Interviewer: The target is the Ig-like C2-type domain of human fibroblast growth factor receptor-like 1: PKMADKVVPRQVARLGRTVRLQCPVEGDPPPLTMWTKDGRTIHSGWSRFRVLPQGLKVKQVEREDAGVYVCKATNGFGSLSVNYTLV

The starting nanobody, numbered sequentially like the target, is: QVQLVESGGGSVQAGGSLRLSCAASGVTGELLRMGWFRQAPGKQREFVAAIDMEDGKTYYADSVKGRFTITRDNAKNTMYLQMDSLKPEDTAVYYCNAIIAYPGSGIYHYWGQGTQVTVSS

Predicted starting complex, target first:
Amino acid sequence: PKMADKVVPRQVARLGRTVRLQCPVEGDPPPLTMWTKDGRTIHSGWSRFRVLPQGLKVKQVEREDAGVYVCKATNGFGSLSVNYTLV
Amino acid sequence: QVQLVESGGGSVQAGGSLRLSCAASGVTGELLRMGWFRQAPGKQREFVAAIDMEDGKTYYADSVKGRFTITRDNAKNTMYLQMDSLKPEDTAVYYCNAIIAYPGSGIYHYWGQGTQVTVSS
Repeated sequence: PKMADKVVPRQVARLGRTVRLQCPVEGDPPPLTMWTKDGRTIHSGWSRFRVLPQGLKVKQVEREDAGVYVCKATNGFGSLSVNYTLV
Repeated sequence: QVQLVESGGGSVQAGGSLRLSCAASGVTGELLRMGWFRQAPGKQREFVAAIDMEDGKTYYADSVKGRFTITRDNAKNTMYLQMDSLKPEDTAVYYCNAIIAYPGSGIYHYWGQGTQVTVSS
């Protein structure tokens, strides 16, 4: 897989706003992705977090949402990671 | 200890058919996708086909669409590749590939040892 667009690793979010972290990976077959926050897997049980095909949406940002977010992607042939720091 | 074991390779005349199998064992995570890649001598490994294990969605390289069909048997953690209308350019070593997720750890891919497919004109 490869990155379709450049990413900005330092993300600044305002409390109560929505931030979108991009993971614009592409490849054939289309890559599978997984997101973590500070090493913990983000899954459907996390309120205010929505995993999207090429990104992660963090709704109504709170102070505890600050941290390191990693998108790991693989399509079976290769893998790629993208790190963000949310402040 | 994930092991992927391919079978079903062999030699066939152009226009013929073969059916490949790949059985996954030692899977303790969530098996997300299985697929086939192939490598002809002197060439780079290329994607052939894949299937998502949960919903059965399939993906095919353009060069094999309409001729190859990938299916799965989730009870056996096995996938199959039906290869019809084979051409000499399909000659390659075919490798099984699996993508497995482990909650709290990550997402990883694994390779089999490969099975030779030879198509004679």

Designer: All structures and outcomes here are computed predictions, with no experimental check.

Interviewer: If the binder takes Y to N at position 59 and S to T at position 105, does binding suffer?

Designer: Yes, predicted binding suffers badly. In the starting design, our reference, Y59 in CDR2 rests against target P29 and P30, while S105 in CDR3 only grazes target T41. Aromatic rings stack well on prolines, so losing this one may matter, but the variant has no reliable pose to inspect.

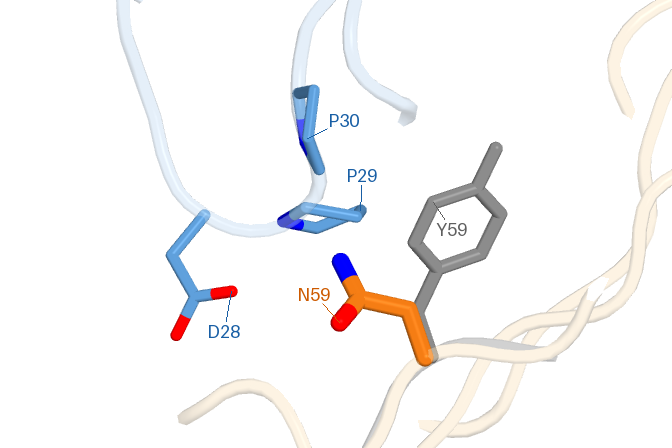
Y to N at position 59, overlaid on the reference pose near target D28, P29 and P30, with the old side chain gray, the new orange and target residues blue. In every panel, a dashed line is a polar contact in that particular model; a bond that most other predictions lack is treated as absent in the text.

Interviewer: Do I to F at position 99 and P to G at position 103 make a better or worse binder?

Designer: A worse one, by prediction, with an uncertain pose. The reference's I99, in CDR3, nestles against target L32, T74, N75 and G76, where a ring may be too bulky. P103 hardly reaches target T41, but glycine could loosen the loop.

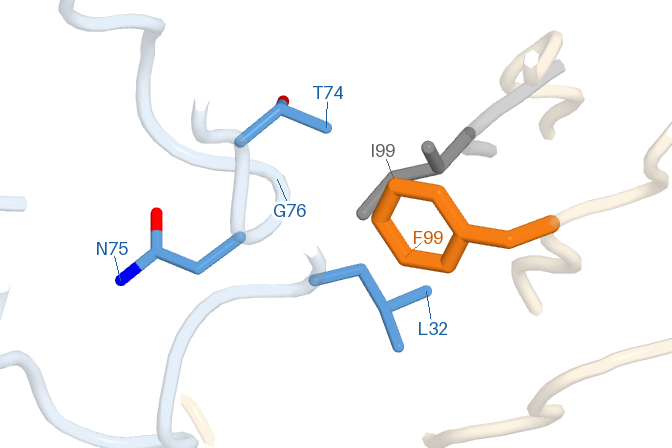
I to F at position 99, beside target L32, T74, N75 and G76.

Interviewer: How do Y to F at position 59 and I to K at position 107 change the interaction?

Designer: They are expected to weaken it greatly, leaving no dependable pose. Phenylalanine keeps the ring that meets the target's prolines, so I suspect the lysine more. It puts a charge where the binder's I107 covers a largely nonpolar patch of target L32, M34 and T74.

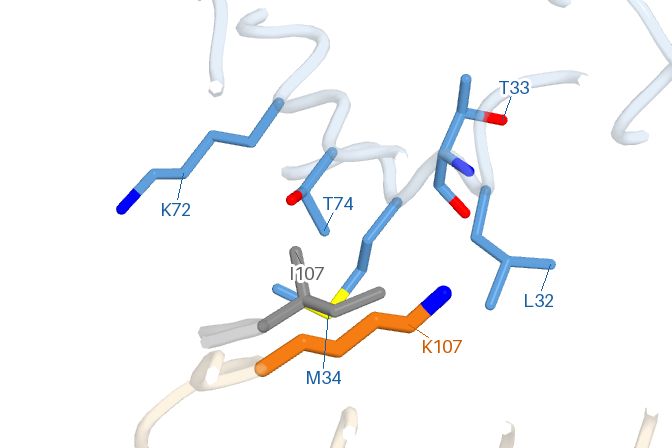
I to K at position 107, overlaid on the reference pose near target L32, M34, K72 and T74.

Interviewer: What is the effect of G to Q at position 104, S to G at position 105 and G to E at position 106?

Designer: Negative, in the prediction. The reference's G104 hydrogen-bonds through its backbone to target T41, while S105 and G106 merely brush target T41 and M34. Moving glycines could reshape this CDR3 turn, though the new placement is too uncertain to tell.

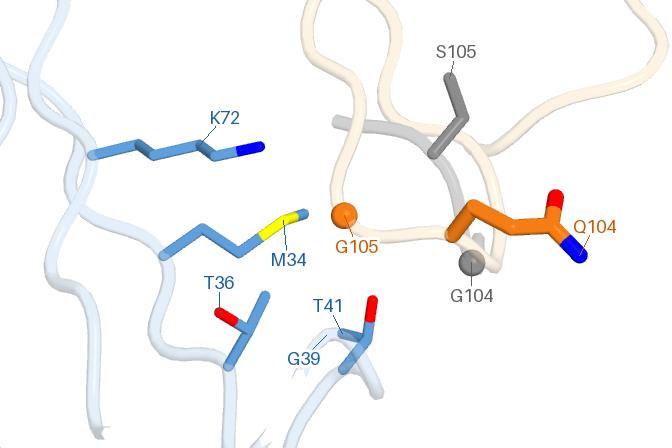
S to G at position 105 and G to Q at position 104, near target M34, T36 and T41.

Interviewer: Would binding suffer with R to V at position 33 and H to Y at position 109?

Designer: Yes, severely, according to the prediction, and no clear pose emerges. The binder's R33, in CDR1, hydrogen-bonds to the backbone of target P30 and leans on target L32. Its H109, in CDR3, hydrogen-bonds to target T74 and lies against G76 and G78. Valine's side chain cannot hydrogen-bond, and tyrosine may crowd its site.

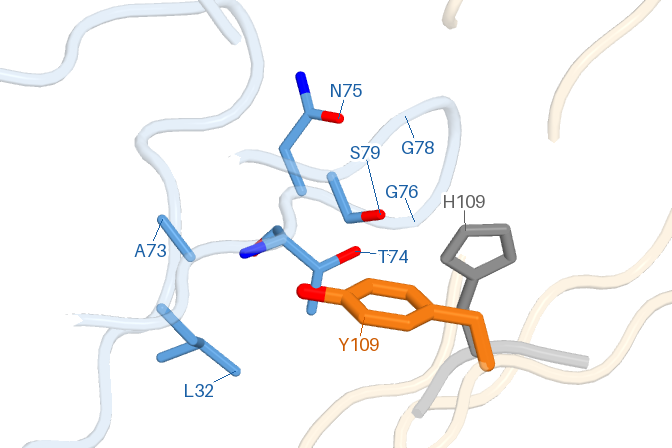
H to Y at position 109, overlaid on the reference pose near target T74, G76 and G78.

Interviewer: Is the binder better or worse with R to F at position 33, I to L at position 99 and S to N at position 105?

Designer: Far worse, as modelled, with no trustworthy pose. Phenylalanine cannot supply arginine's bond to target P30, and leucine branches differently from isoleucine, which may spoil the fit around target T74. I cannot separate the three mutations.

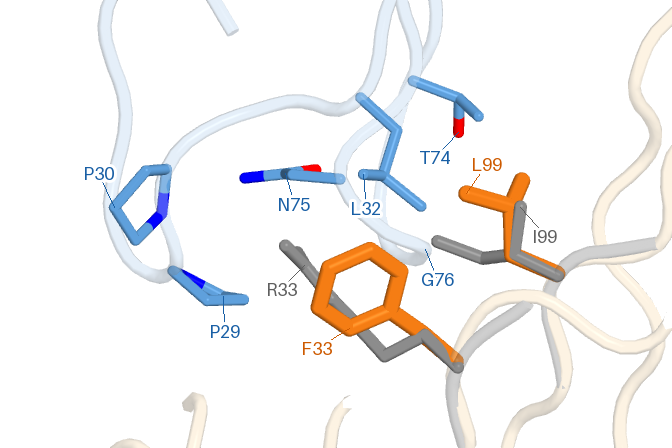
R to F at position 33 and I to L at position 99, overlaid on the reference pose near target P30, L32 and T74.

Interviewer: What do S to E at position 105 and I to L at position 107 do to the interaction?

Designer: They weaken it in the prediction, and the pose becomes doubtful. Leucine stays hydrophobic but may fit target L32, M34 and T74 differently, while glutamate adds charge at the interface's edge. The contacts don't settle the cause.

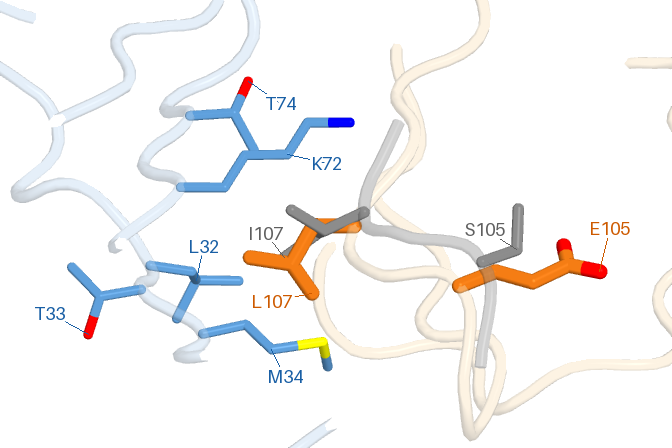
I to L at position 107 and S to E at position 105, near target L32, M34, K72 and T74.

Interviewer: What is the verdict on I to L at position 99 and H to I at position 109?

Designer: Negative, as computed, again without a firm pose. Isoleucine cannot make the binder histidine's hydrogen bond to target T74, and leucine alters the neighbouring packing. Either could contribute.

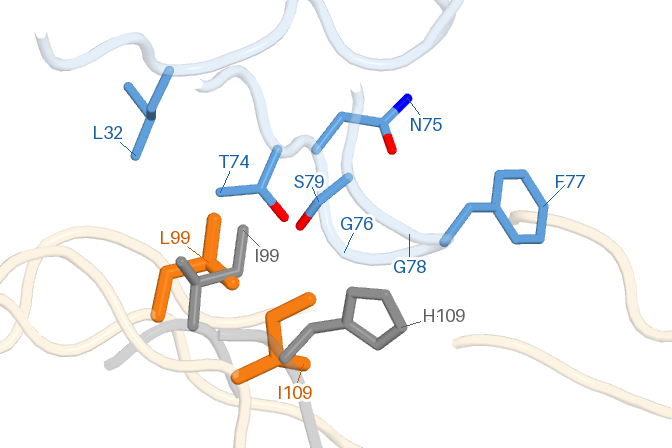
I to L at position 99 and H to I at position 109, near target L32, T74 and G76.

Interviewer: Does binding suffer with I to P at position 107 and H to D at position 109?

Designer: No, predicted binding improves, and this becomes the reference. The binder's P107 sits against target K72 and T74, giving up isoleucine's contacts with L32 and M34, and may stiffen CDR3. D109 keeps the hydrogen bond to target T74 and adds one to the G76 backbone, so a short polar group seems to suit this spot. The binder's N97 and I99 lose touch with G76, including N97's hydrogen bond, while framework F47 gains target F77.

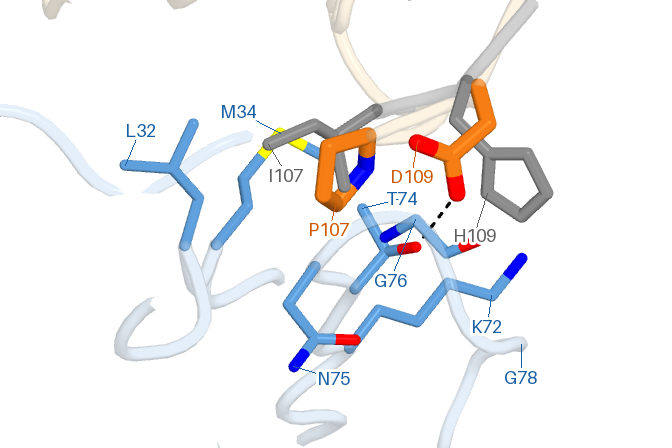
H to D at position 109 and I to P at position 107, near target K72, T74 and G76.

Interviewer: Do R to I at position 33, I to D at position 99 and A to I at position 101 give a better or worse binder?

Designer: A much worse one is predicted, with no credible pose. Arginine's bond to target P30 is forfeited, aspartate may bury a charge against target L32, and isoleucine needs more room where the binder's A101 meets target M34.

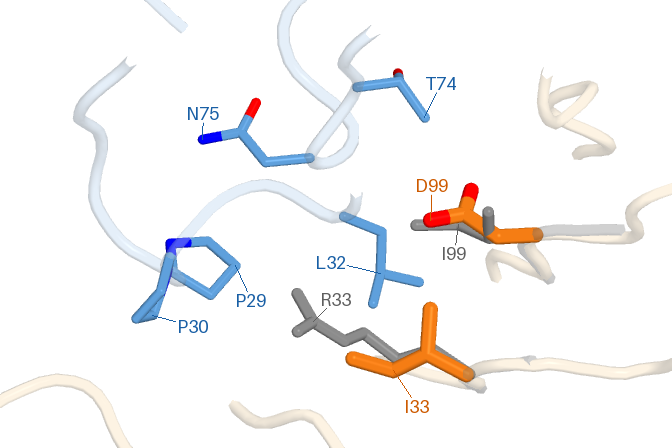
I to D at position 99 and R to I at position 33, overlaid on the reference pose near target P30, L32 and T74.

Interviewer: How would G to N at position 104 and S to E at position 105 alter the interaction?

Designer: They would weaken it, the prediction says. The binder's N104 only skims target G39, R40 and T41, and the backbone bond to T41 passes from position 104 to P103. E105, like serine, scarcely reaches target M34 and T41. Neither new side chain appears to gain a grip.

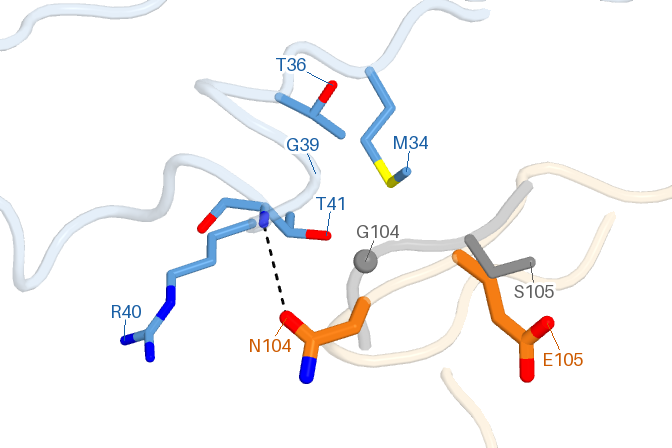
G to N at position 104 and S to E at position 105, near target M34, R40 and T41.

Interviewer: What is the effect of R to Y at position 33 and G to N at position 104?

Designer: Negative, and strongly so in the prediction. Both positions hydrogen-bond in the reference, to target P30 and T41 respectively. The previous design retains a pose with N104 and this one does not, which suggests, without proving, that tyrosine replaces arginine poorly.

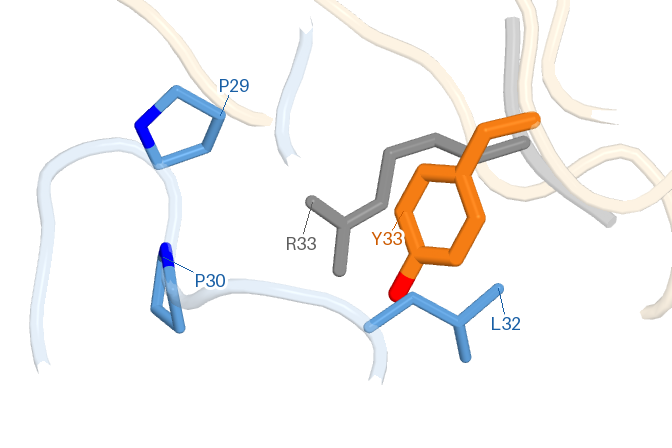
R to Y at position 33, beside target P29, P30 and L32.

Interviewer: Would R to P at position 33 and I to L at position 99 hurt binding?

Designer: Yes, predicted binding drops sharply, and the placement is unresolved. Proline cannot donate a hydrogen bond to target P30 and may distort the binder's backbone. Both mutations also replace side chains resting on target L32.

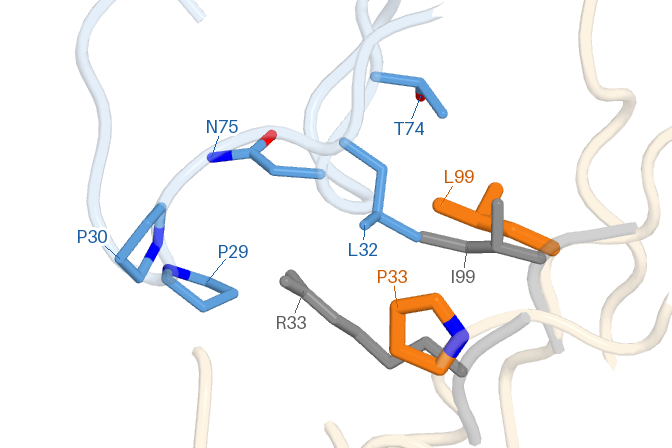
I to L at position 99 and R to P at position 33, overlaid on the reference pose near target P30, L32 and T74.

Interviewer: Is the binder better or worse with L to W at position 32 and Y to I at position 102?

Designer: Better, by prediction, and it becomes the reference. The binder's leucine in CDR1 touches only target L32, whereas tryptophan spans L32, T33 and M34, plausibly covering more nonpolar surface. Position 102 stays peripheral. The binder's S105 also gains a backbone hydrogen bond to target K72, and D109 settles against target G76, so tryptophan may not deserve all the credit.

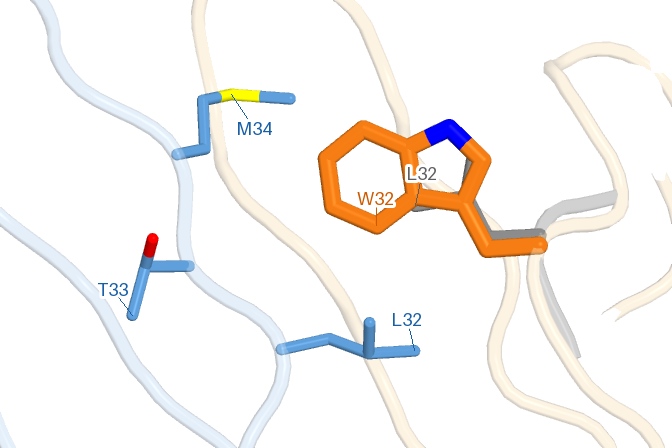
L to W at position 32, beside target L32, T33 and M34.

Interviewer: How do Y to K at position 59 and D to S at position 109 affect the interaction?

Designer: They are expected to weaken it. The binder's K59 keeps target P30 but loses P29. S109, perhaps too short, loses both of aspartate's hydrogen bonds, to target T74 and G76. The binder's R33 picks up P29, while its F37 loses G76. The reference stands.

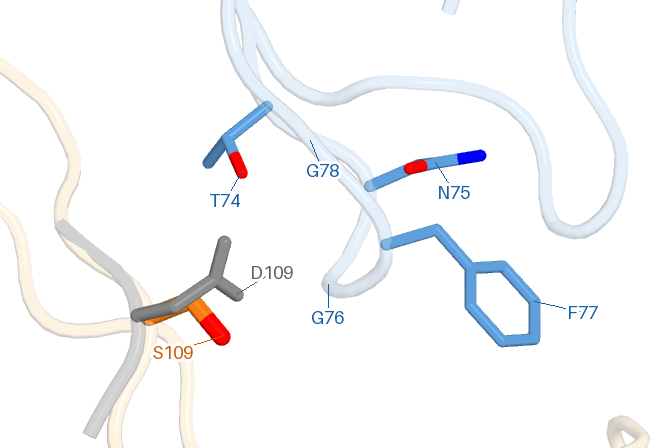
D to S at position 109, near target T74, N75 and G76.

Interviewer: What comes of D to E at position 52, G to N at position 104 and Y to F at position 108?

Designer: Positive, as predicted, so all three carry forward. The binder's N104 keeps glycine's backbone bond to target T41, adds bonds to that residue's backbone and side chain, and lies against target R40. E52 and F108 only graze target L32 and T74 respectively, while Y59 loses its packing on target P29, and D109 on G76. Asparagine also appears in two weaker designs, so its value probably depends on its surroundings.

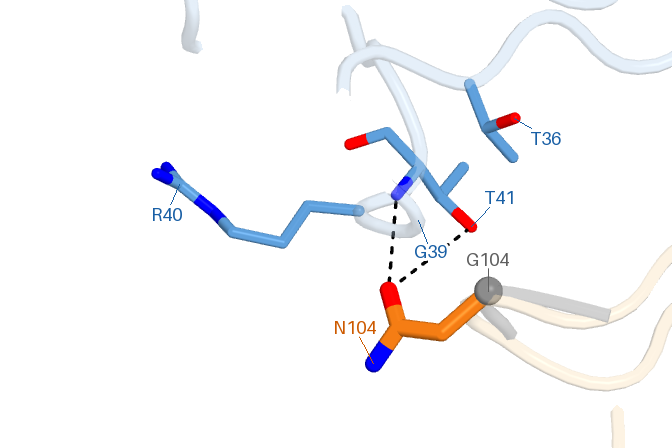
G to N at position 104, near target G39, R40 and T41.

Interviewer: Which design is best overall?

Designer: This last one, with a confidently modelled interface and far better predicted binding than the start. It carries W32, E52, I102, N104, P107, F108 and D109: QVQLVESGGGSVQAGGSLRLSCAASGVTGELWRMGWFRQAPGKQREFVAAIEMEDGKTYYADSVKGRFTITRDNAKNTMYLQMDSLKPEDTAVYYCNAIIAIPNSGPFDYWGQGTQVTVSS

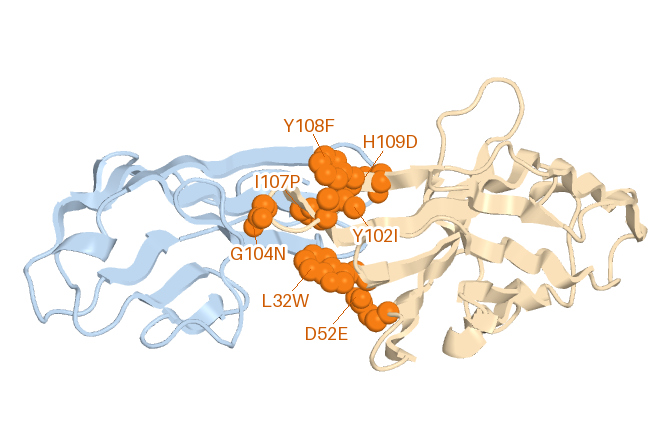
The final complex, with the target pale blue, the binder pale orange and the changed side chains as orange spheres.

Interviewer: What does this target want from a binder?

Designer: The predictions favor nonpolar cover over its strands: a broad aromatic at binder position 32 across target L32 to M34, isoleucine at 99 against L32 and T74, and compact proline at 107 against M34, K72 and T74. Around these, they favor well-placed hydrogen bonds: binder R33 to target P30, D109 to T74 and G76, and, in the final context, N104 to T41. Aromatics cover the target's loops, with binder Y59 on P30 and framework F37, F47 and W111 around G76 and F77.

They argue against replacing the binder's R33, I99 or Y59, placing lysine at 107 or glutamate at 105, or giving up the hydrogen bonds at 109. Every design combines mutations, so these preferences remain inferences.